How does an antibody hold a β-sheet surface where greasy valines and tyrosines lie among charged side chains? It has to cover the nonpolar patches without leaving a buried charge unpartnered. The target here is the chaperone NapD from an unclassified gammaproteobacterium, and the binder is an antibody Fv. All structures are computed, and each change's effect is inferred from them rather than measured.

Target sequence: MSEYNVCGVLVMARPECLPRVEQDLEALPGVEVHARGEGGKLVVTVEGPFGRECADTITQLALVDGVVSTSLVYHEIDTESEAYEPQQELAQ

Starting design: VH: EVQLQQSGPELVKPGASVKISCKASGYRFTIGAINWVKQSHGKNLEWIGLIKVSDGDTRYNQKFKGKATLTVDKSSRTAYMELLSLTSEDSAVYYCARQLSFFTGMEVWGAGTTVTVSS VL: DIQMTQTTSSLSASLGDRVTISCRASQDIKNDLHWYQQKPDGTVNLLIFYSDFLLSGVPSRFSGSGSGTDYSLTISNLEQEDIATYFCQQDYKYPYTFGGGTKLEIK

Computed backbone of the complex, before any changes:
Amino acid sequence: MSEYNVCGVLVMARPECLPRVEQDLEALPGVEVHARGEGGKLVVTVEGPFGRECADTITQLALVDGVVSTSLVYHEIDTESEAYEPQQELAQ
Amino acid sequence: EVQLQQSGPELVKPGASVKISCKASGYRFTIGAINWVKQSHGKNLEWIGLIKVSDGDTRYNQKFKGKATLTVDKSSRTAYMELLSLTSEDSAVYYCARQLSFFTGMEVWGAGTTVTVSS
Amino acid sequence: DIQMTQTTSSLSASLGDRVTISCRASQDIKNDLHWYQQKPDGTVNLLIFYSDFLLSGVPSRFSGSGSGTDYSLTISNLEQEDIATYFCQQDYKYPYTFGGGTKLEIK
């Protein structure tokens, strides 16, 4: 539908695993490593058009080998961003 | 390649108004807020306010209430700031800056718009 | 309003040095503290947010630390492109406020 989601997720990873953890996280659709803190902390963004799929992707972050924990930090939703939808109508 | 492109320099007379534009590209404009920041030649950065793009909700620094008005046009992906009743104290560089959340700070800044109020 | 104080307004250092820029808030801001770099041409870049998160793409020689009222930005192995003015900023409470800036110059 006409929504778009951007979630910020705090990911705690084992520091020795960081290069591979980052690579594996970014292989997931709609996922970017946005920032790094000390001690294996990452801020990861998950975005896409469906909140449920974003939630499923957030769950998958925790399954990446080397990830210790995940916490949702923010969730921004735009329900008006695609108010104009291409019409599947005869007039077109 | 997320960008905020600001309108060009303004040279204006005291008492006039000016409207500065800030056009967004490379990201979903309707998520998050646009902040406006003043920098005077005293080098201080002052927060003017923000506008949440999705619903037009605004927050102003009390110092700038009545001076600045923030608006957005979603269809052109452009944020605006209008400054009223200009005086020489309004001469400054004005920045727009995108902020997704207060956790992340202002991630993307425009290049600034210089406003010069001639006496 | 929350005052943000950068007591050092200007700092000179040599290439390769480690420098630390301090920022103090007039009250606890719960790590809602961000660091910006303003280049001489006016370009402003976010470096660090929420006290110590380094934005992807920012060189790892930049780091942030602190909590409560006392925060620091550290630049290790100073390079020529680090000539800039550095500002801290809080968004814990409205109005958002900036420190006065610290201008870094290379000797």

Binder residues are marked HC (heavy chain) or LC (light chain), and unmarked residues are the target's. Numbering is sequential along each chain. Each design is built on the running best, initially the starting design, and compared with it.

Would you expect HC F103V with LC F53S to loosen the binder's hold?

Prediction: Yes, it loosens. HC Phe103 in CDR-H3 normally rests against Val43, Val73 and Tyr74, while LC Phe53 in CDR-L2 covers Leu10, Arg36, Gly37, Lys41 and Val43. Removing both rings leaves no reliable pose, probably through lost nonpolar contact, though neither change can be singled out.

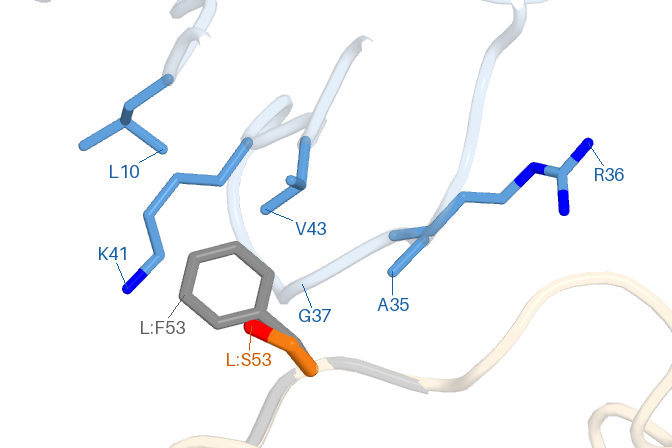
LC F53S overlaid on the earlier pose near Leu10, Arg36 and Val43, with the old side chain gray, the new orange and target residues blue. Dashes in these pictures mark polar contacts in a single prediction; only those that persist from model to model count as bonds in the text.

Is HC R28H, in CDR-H1, a change I'd regret ordering?

Prediction: Not really; binding is about the same. Histidine leans on Tyr4 as arginine does, so this contact apparently needs no full positive charge. The starting design remains the running best.

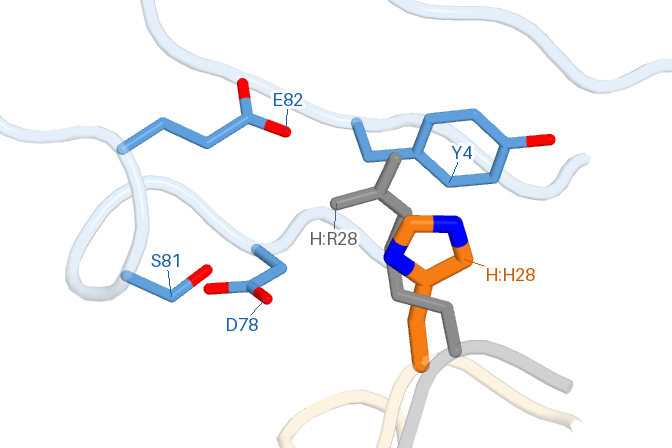
HC R28H with Tyr4 and Asp78.

Could HC T30G, also in CDR-H1, cost the binder some grip?

Prediction: No, the grip stays much as before. Threonine touches Asp78 and hydrogen-bonds to it, whereas glycine only grazes it. That bond seems dispensable, but the change is not kept.

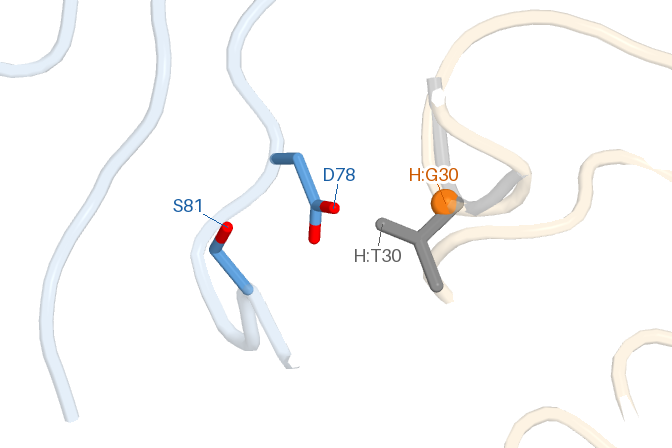
HC T30G with Asp78 and Ser81.

Would you expect LC F53E to weaken the hold?

Prediction: Yes, it weakens, and no dependable pose emerges. Glutamate might seem a match for Arg36 and Lys41, but it puts a charge where the ring covers Leu10 and Val43, which is probably costly.

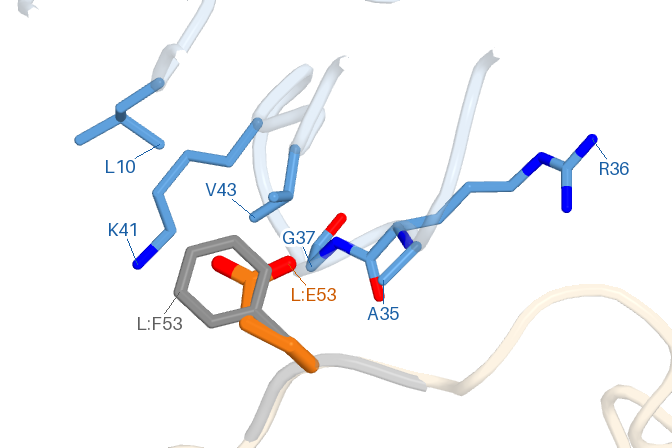
LC F53E overlaid on the earlier pose near Leu10, Arg36, Lys41 and Val43.

Would I regret ordering LC F53Y?

Prediction: Probably; binding gets worse. Tyrosine keeps the ring, yet the complex cannot be placed with confidence. Every replacement tried here adds polarity, which suggests a snug, nonpolar site with no welcome even for a hydroxyl.

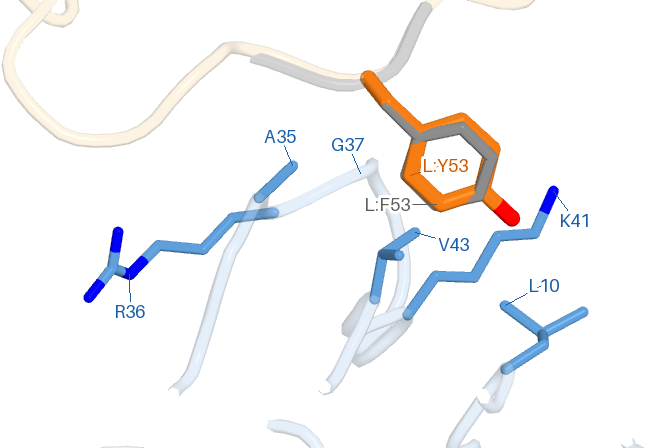
LC F53Y with Leu10, Gly37, Lys41 and Val43.

Could HC L100G with HC F103W, both in CDR-H3, loosen the grip?

Prediction: No, it stays about the same. HC Leu100 lies against Val6, Tyr74 and Glu76, while glycine merely brushes Glu76. Tryptophan keeps phenylalanine's contacts with Val43, Val73 and Tyr74. Elsewhere, HC Ser101 meets Glu76 and HC Glu107 hydrogen-bonds to His34, but LC Asp52 loses its salt bridge to Lys41. Gains may offset losses, and the pair is not kept.

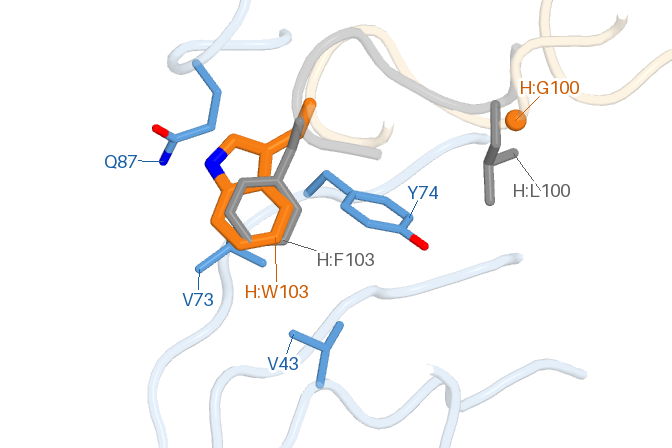
HC F103W and L100G with Val43, Val73 and Tyr74, the old binder overlaid on the new pose.

Would you expect LC S56A, in CDR-L2, to loosen the hold?

Prediction: No, the hold is essentially unchanged. Serine's hydrogen bonds to Arg36 and to the Val33 and His34 backbone go with its hydroxyl. Alanine rests on His34 and keeps the backbone-to-backbone bond with it, which may be enough. The running best stands.

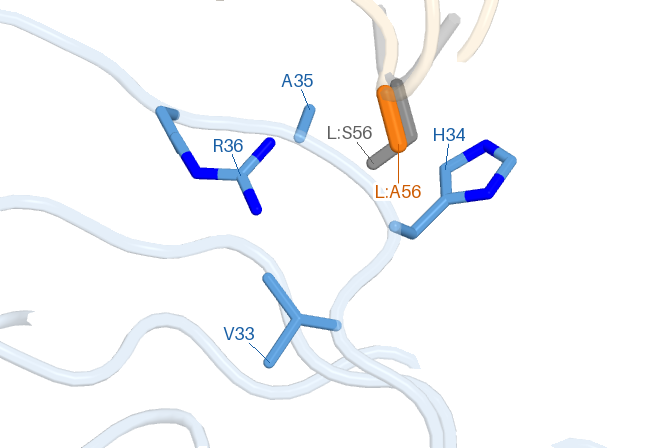
LC S56A with Val33, His34 and Arg36.

Is HC L100F an order I'd regret?

Prediction: Probably; binding gets worse, with no trustworthy pose. Leucine fits against Val6, Tyr74 and Glu76, and glycine is tolerated alongside HC Trp103, so the likely trouble is the ring's bulk.

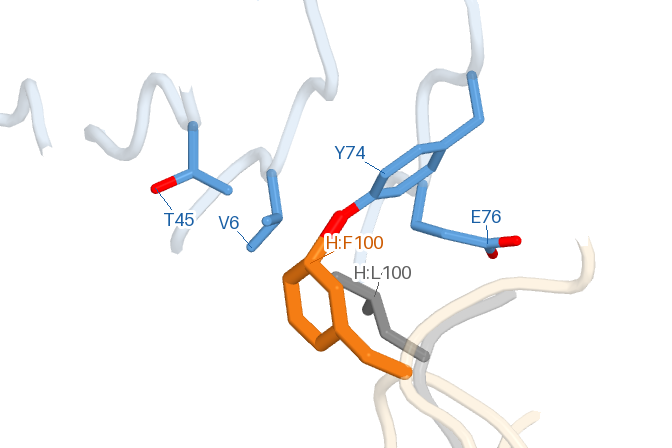
HC L100F with Val6, Thr45, Tyr74 and Glu76.

Could LC S56Q cost some grip?

Prediction: No, the grip is much as before. Glutamine touches His34 and preserves both the main-chain bond to it and the bond to Arg36, while losing serine's other backbone bonds. The position seems permissive, and the change is not kept.

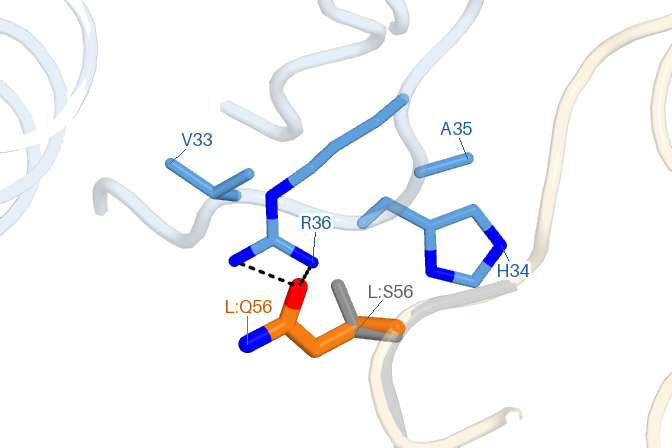
LC S56Q with Val33, His34 and Arg36.

Would you expect HC R28L with HC L100Y to slacken the hold?

Prediction: Yes, it slackens, and the pose becomes uncertain. Leucine replaces the arginine on Tyr4, and another ring replaces the leucine beside Val6 and Tyr74. Crowding would fit the HC L100F result, but either change could contribute.

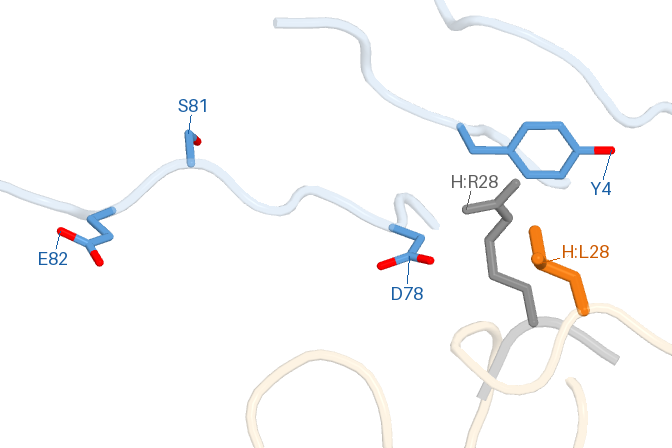
HC R28L with Tyr4, Asp78 and Glu82.

Would I regret ordering LC F49T, a framework change?

Prediction: Probably; binding gets worse. Phenylalanine spans His34, Ala35 and Val43, and the threonine design finds no settled pose. A short, polar side chain presumably cannot cover that patch.

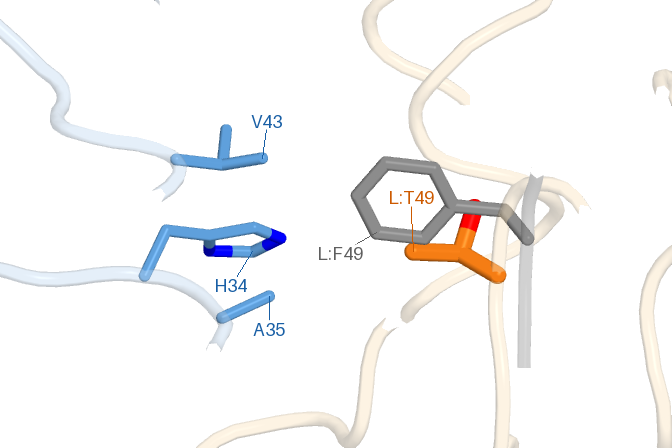
LC F49T with His34, Ala35 and Val43.

Could HC I31H with HC F103Y cost the binder grip?

Prediction: Yes, the grip loosens. HC Ile31 in CDR-H1 nestles among Tyr4, Val6, Glu76 and Asp78, and HC Phe103 covers Val43, Val73 and Tyr74. Both changes add polarity at largely nonpolar contacts, which may explain the unreliable pose, but their effects cannot be separated.

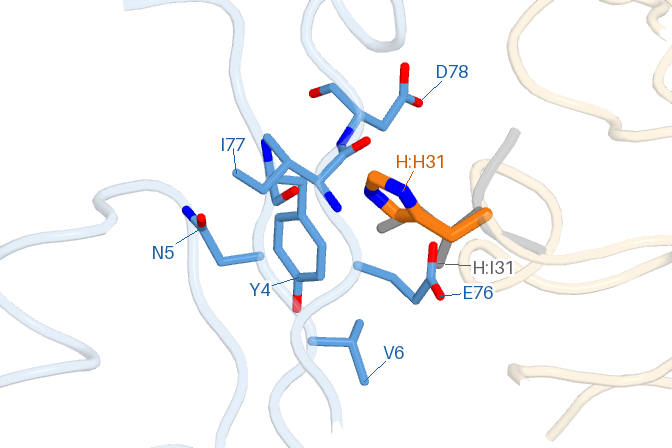
HC I31H overlaid on the earlier pose near Tyr4, Val6, Glu76 and Asp78.

Would you expect HC R28L with LC F49K to loosen the hold?

Prediction: Yes, it loosens, leaving no convincing pose. Lysine brings a charge to the ring's place on His34, Ala35 and Val43, a plausible penalty given LC F49T. The leucine near Tyr4 is never tested alone, so its share is unknown.

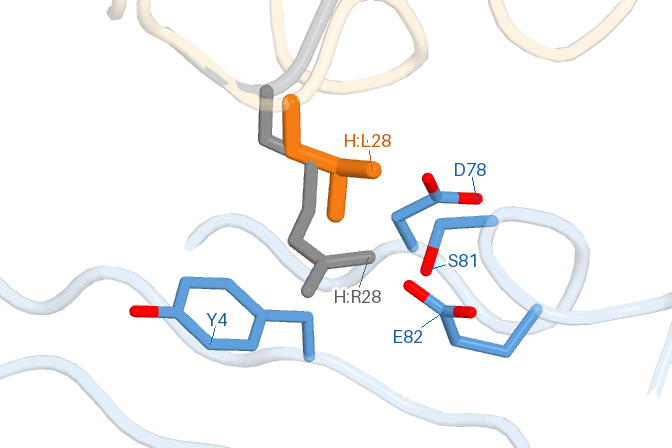
HC R28L overlaid on the earlier pose near Tyr4 and Asp78.

Is HC I31L with HC L100K a pair I'd regret ordering?

Prediction: Probably; binding gets worse and the pose is unresolved. Both original side chains touch Val6 and Glu76. Leucine branches differently from isoleucine, and lysine is long and charged, so either might fit poorly beside Val6.

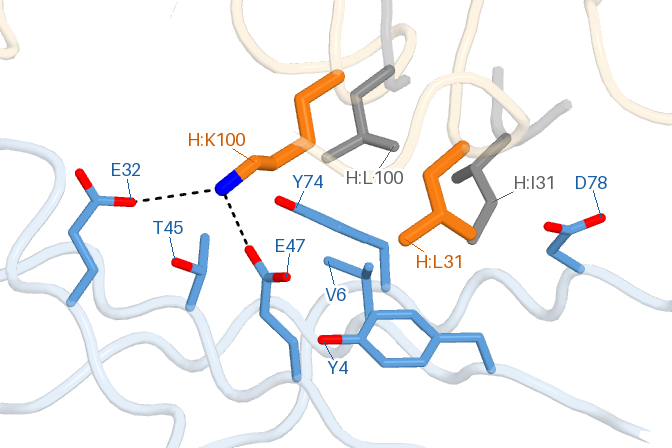
HC I31L and L100K with Tyr4, Val6, Thr45 and Tyr74.

Could HC F102G, in CDR-H3, cost some grip?

Prediction: No, the grip tightens, and this becomes the running best. Neither residue makes steady contact with the target, so contacts do not explain the gain. Glycine may let the loop settle more comfortably.

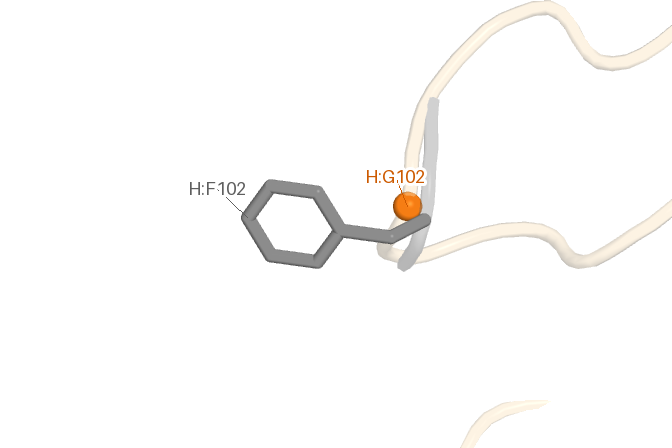
HC F102G, with no target residue close enough to be drawn.

Would you expect HC T104D, in the same loop, to loosen the hold?

Prediction: No, it tightens, and the change joins HC F102G in the running best. Threonine simply rests on Tyr74, while aspartate keeps that contact and adds a hydrogen bond. A carboxylate suits a tyrosine hydroxyl, which plausibly outweighs LC Leu55 easing away from His34.

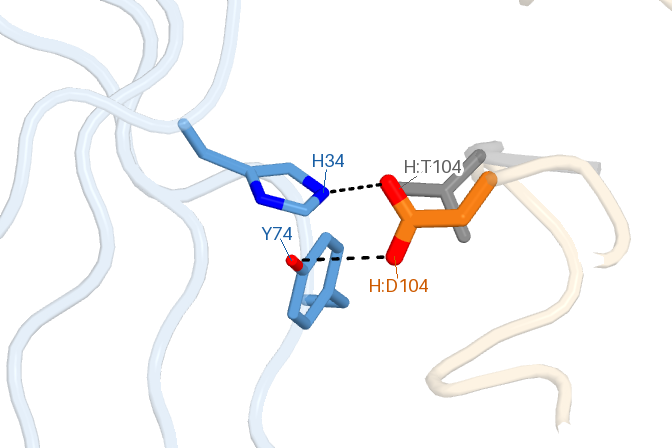
HC T104D with His34 and Tyr74.

Would I regret ordering LC L55V with LC S56R, both in CDR-L2?

Prediction: Probably; binding gets worse, and the pair is dropped. Valine, like leucine, only skims His34 and Ala35. Arginine gains a salt bridge to Glu26 and keeps bonds to the Val33 and His34 backbone, but loses the side-chain bonds to Arg36 and His34's main chain. These contacts do not clearly explain the decline.

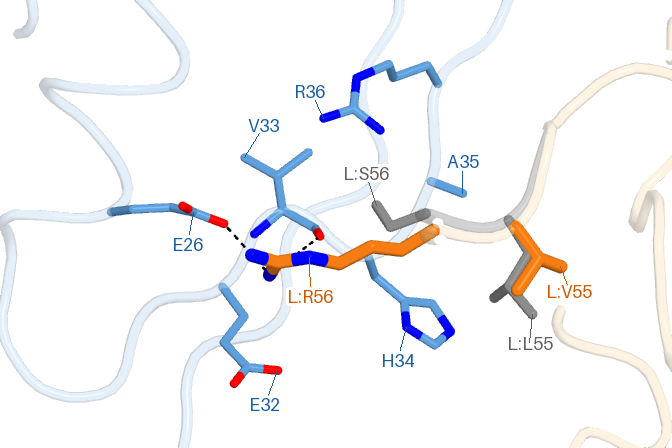
LC S56R and L55V with Glu26, Val33, His34 and Arg36.

Could HC T30G with LC S56R cost the binder grip?

Prediction: No, the grip tightens, and both changes are kept. Arginine again reaches Glu26 on a target helix. Glycine gives up threonine's bond to Asp78, only brushing it and Ile77, but the pose shifts and HC Arg28 and framework HC Lys74 form salt bridges to Asp78. Neither change is tested alone on this background, so the credit is shared. The result also hints that LC Val55 is the previous design's liability.

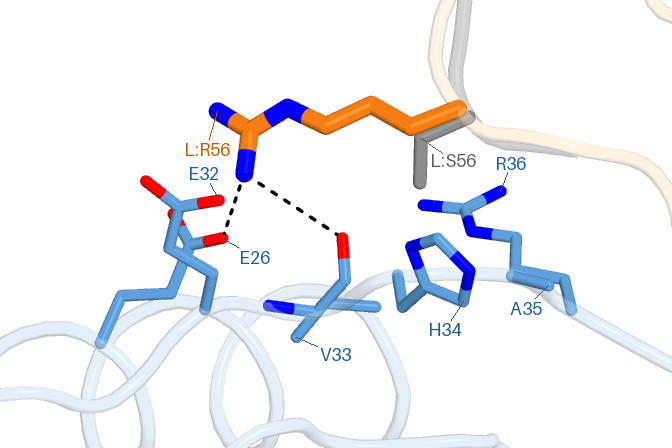
LC S56R with Glu26, Val33, His34 and Arg36.

The best design overall carries HC T30G, F102G and T104D with LC S56R. It has a confidently modelled interface and is predicted to bind far better than the starting design.

Final design: VH: EVQLQQSGPELVKPGASVKISCKASGYRFGIGAINWVKQSHGKNLEWIGLIKVSDGDTRYNQKFKGKATLTVDKSSRTAYMELLSLTSEDSAVYYCARQLSGFDGMEVWGAGTTVTVSS VL: DIQMTQTTSSLSASLGDRVTISCRASQDIKNDLHWYQQKPDGTVNLLIFYSDFLLRGVPSRFSGSGSGTDYSLTISNLEQEDIATYFCQQDYKYPYTFGGGTKLEIK

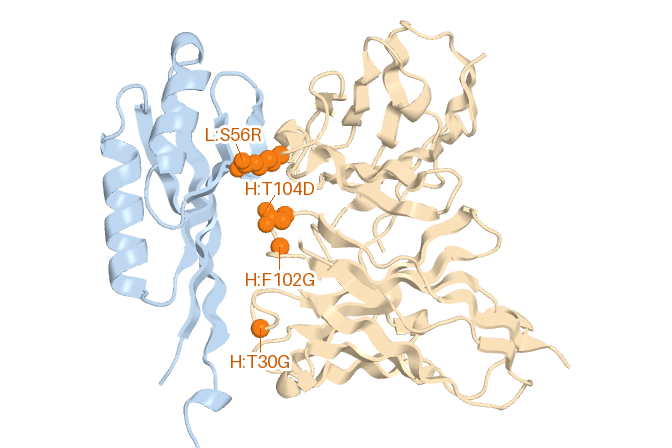
The final complex, with the target pale blue, the binder pale orange and the changed side chains as orange spheres.

The predictions favor a nonpolar core with polar partners around it. Phenylalanines at LC 49 and LC 53 cover the patch around Val43, and HC 103 suits a large ring, phenylalanine or possibly tryptophan, against Val43, Val73 and Tyr74. Aliphatic HC Ile31 and HC Leu100 fit beside Val6. In CDR-H3, glycine is favored at HC 102, and aspartate at HC 104 as a partner for Tyr74.

Around the rim, the best model pairs opposite charges: LC Arg56 with Glu26, LC Asp52 with Lys41, HC Lys52 with Glu76, HC Lys74 with Asp78, and HC Arg28 with Asp78 and Glu80. Backbone bonds from LC 54 and LC 56 hold Arg36 and His34, and HC 30 can do without a side chain. The predictions argue against polar replacements at LC 49 or LC 53 and a ring at HC 100. On evidence from paired changes only, they also discourage replacing HC Ile31 or putting valine at LC 55.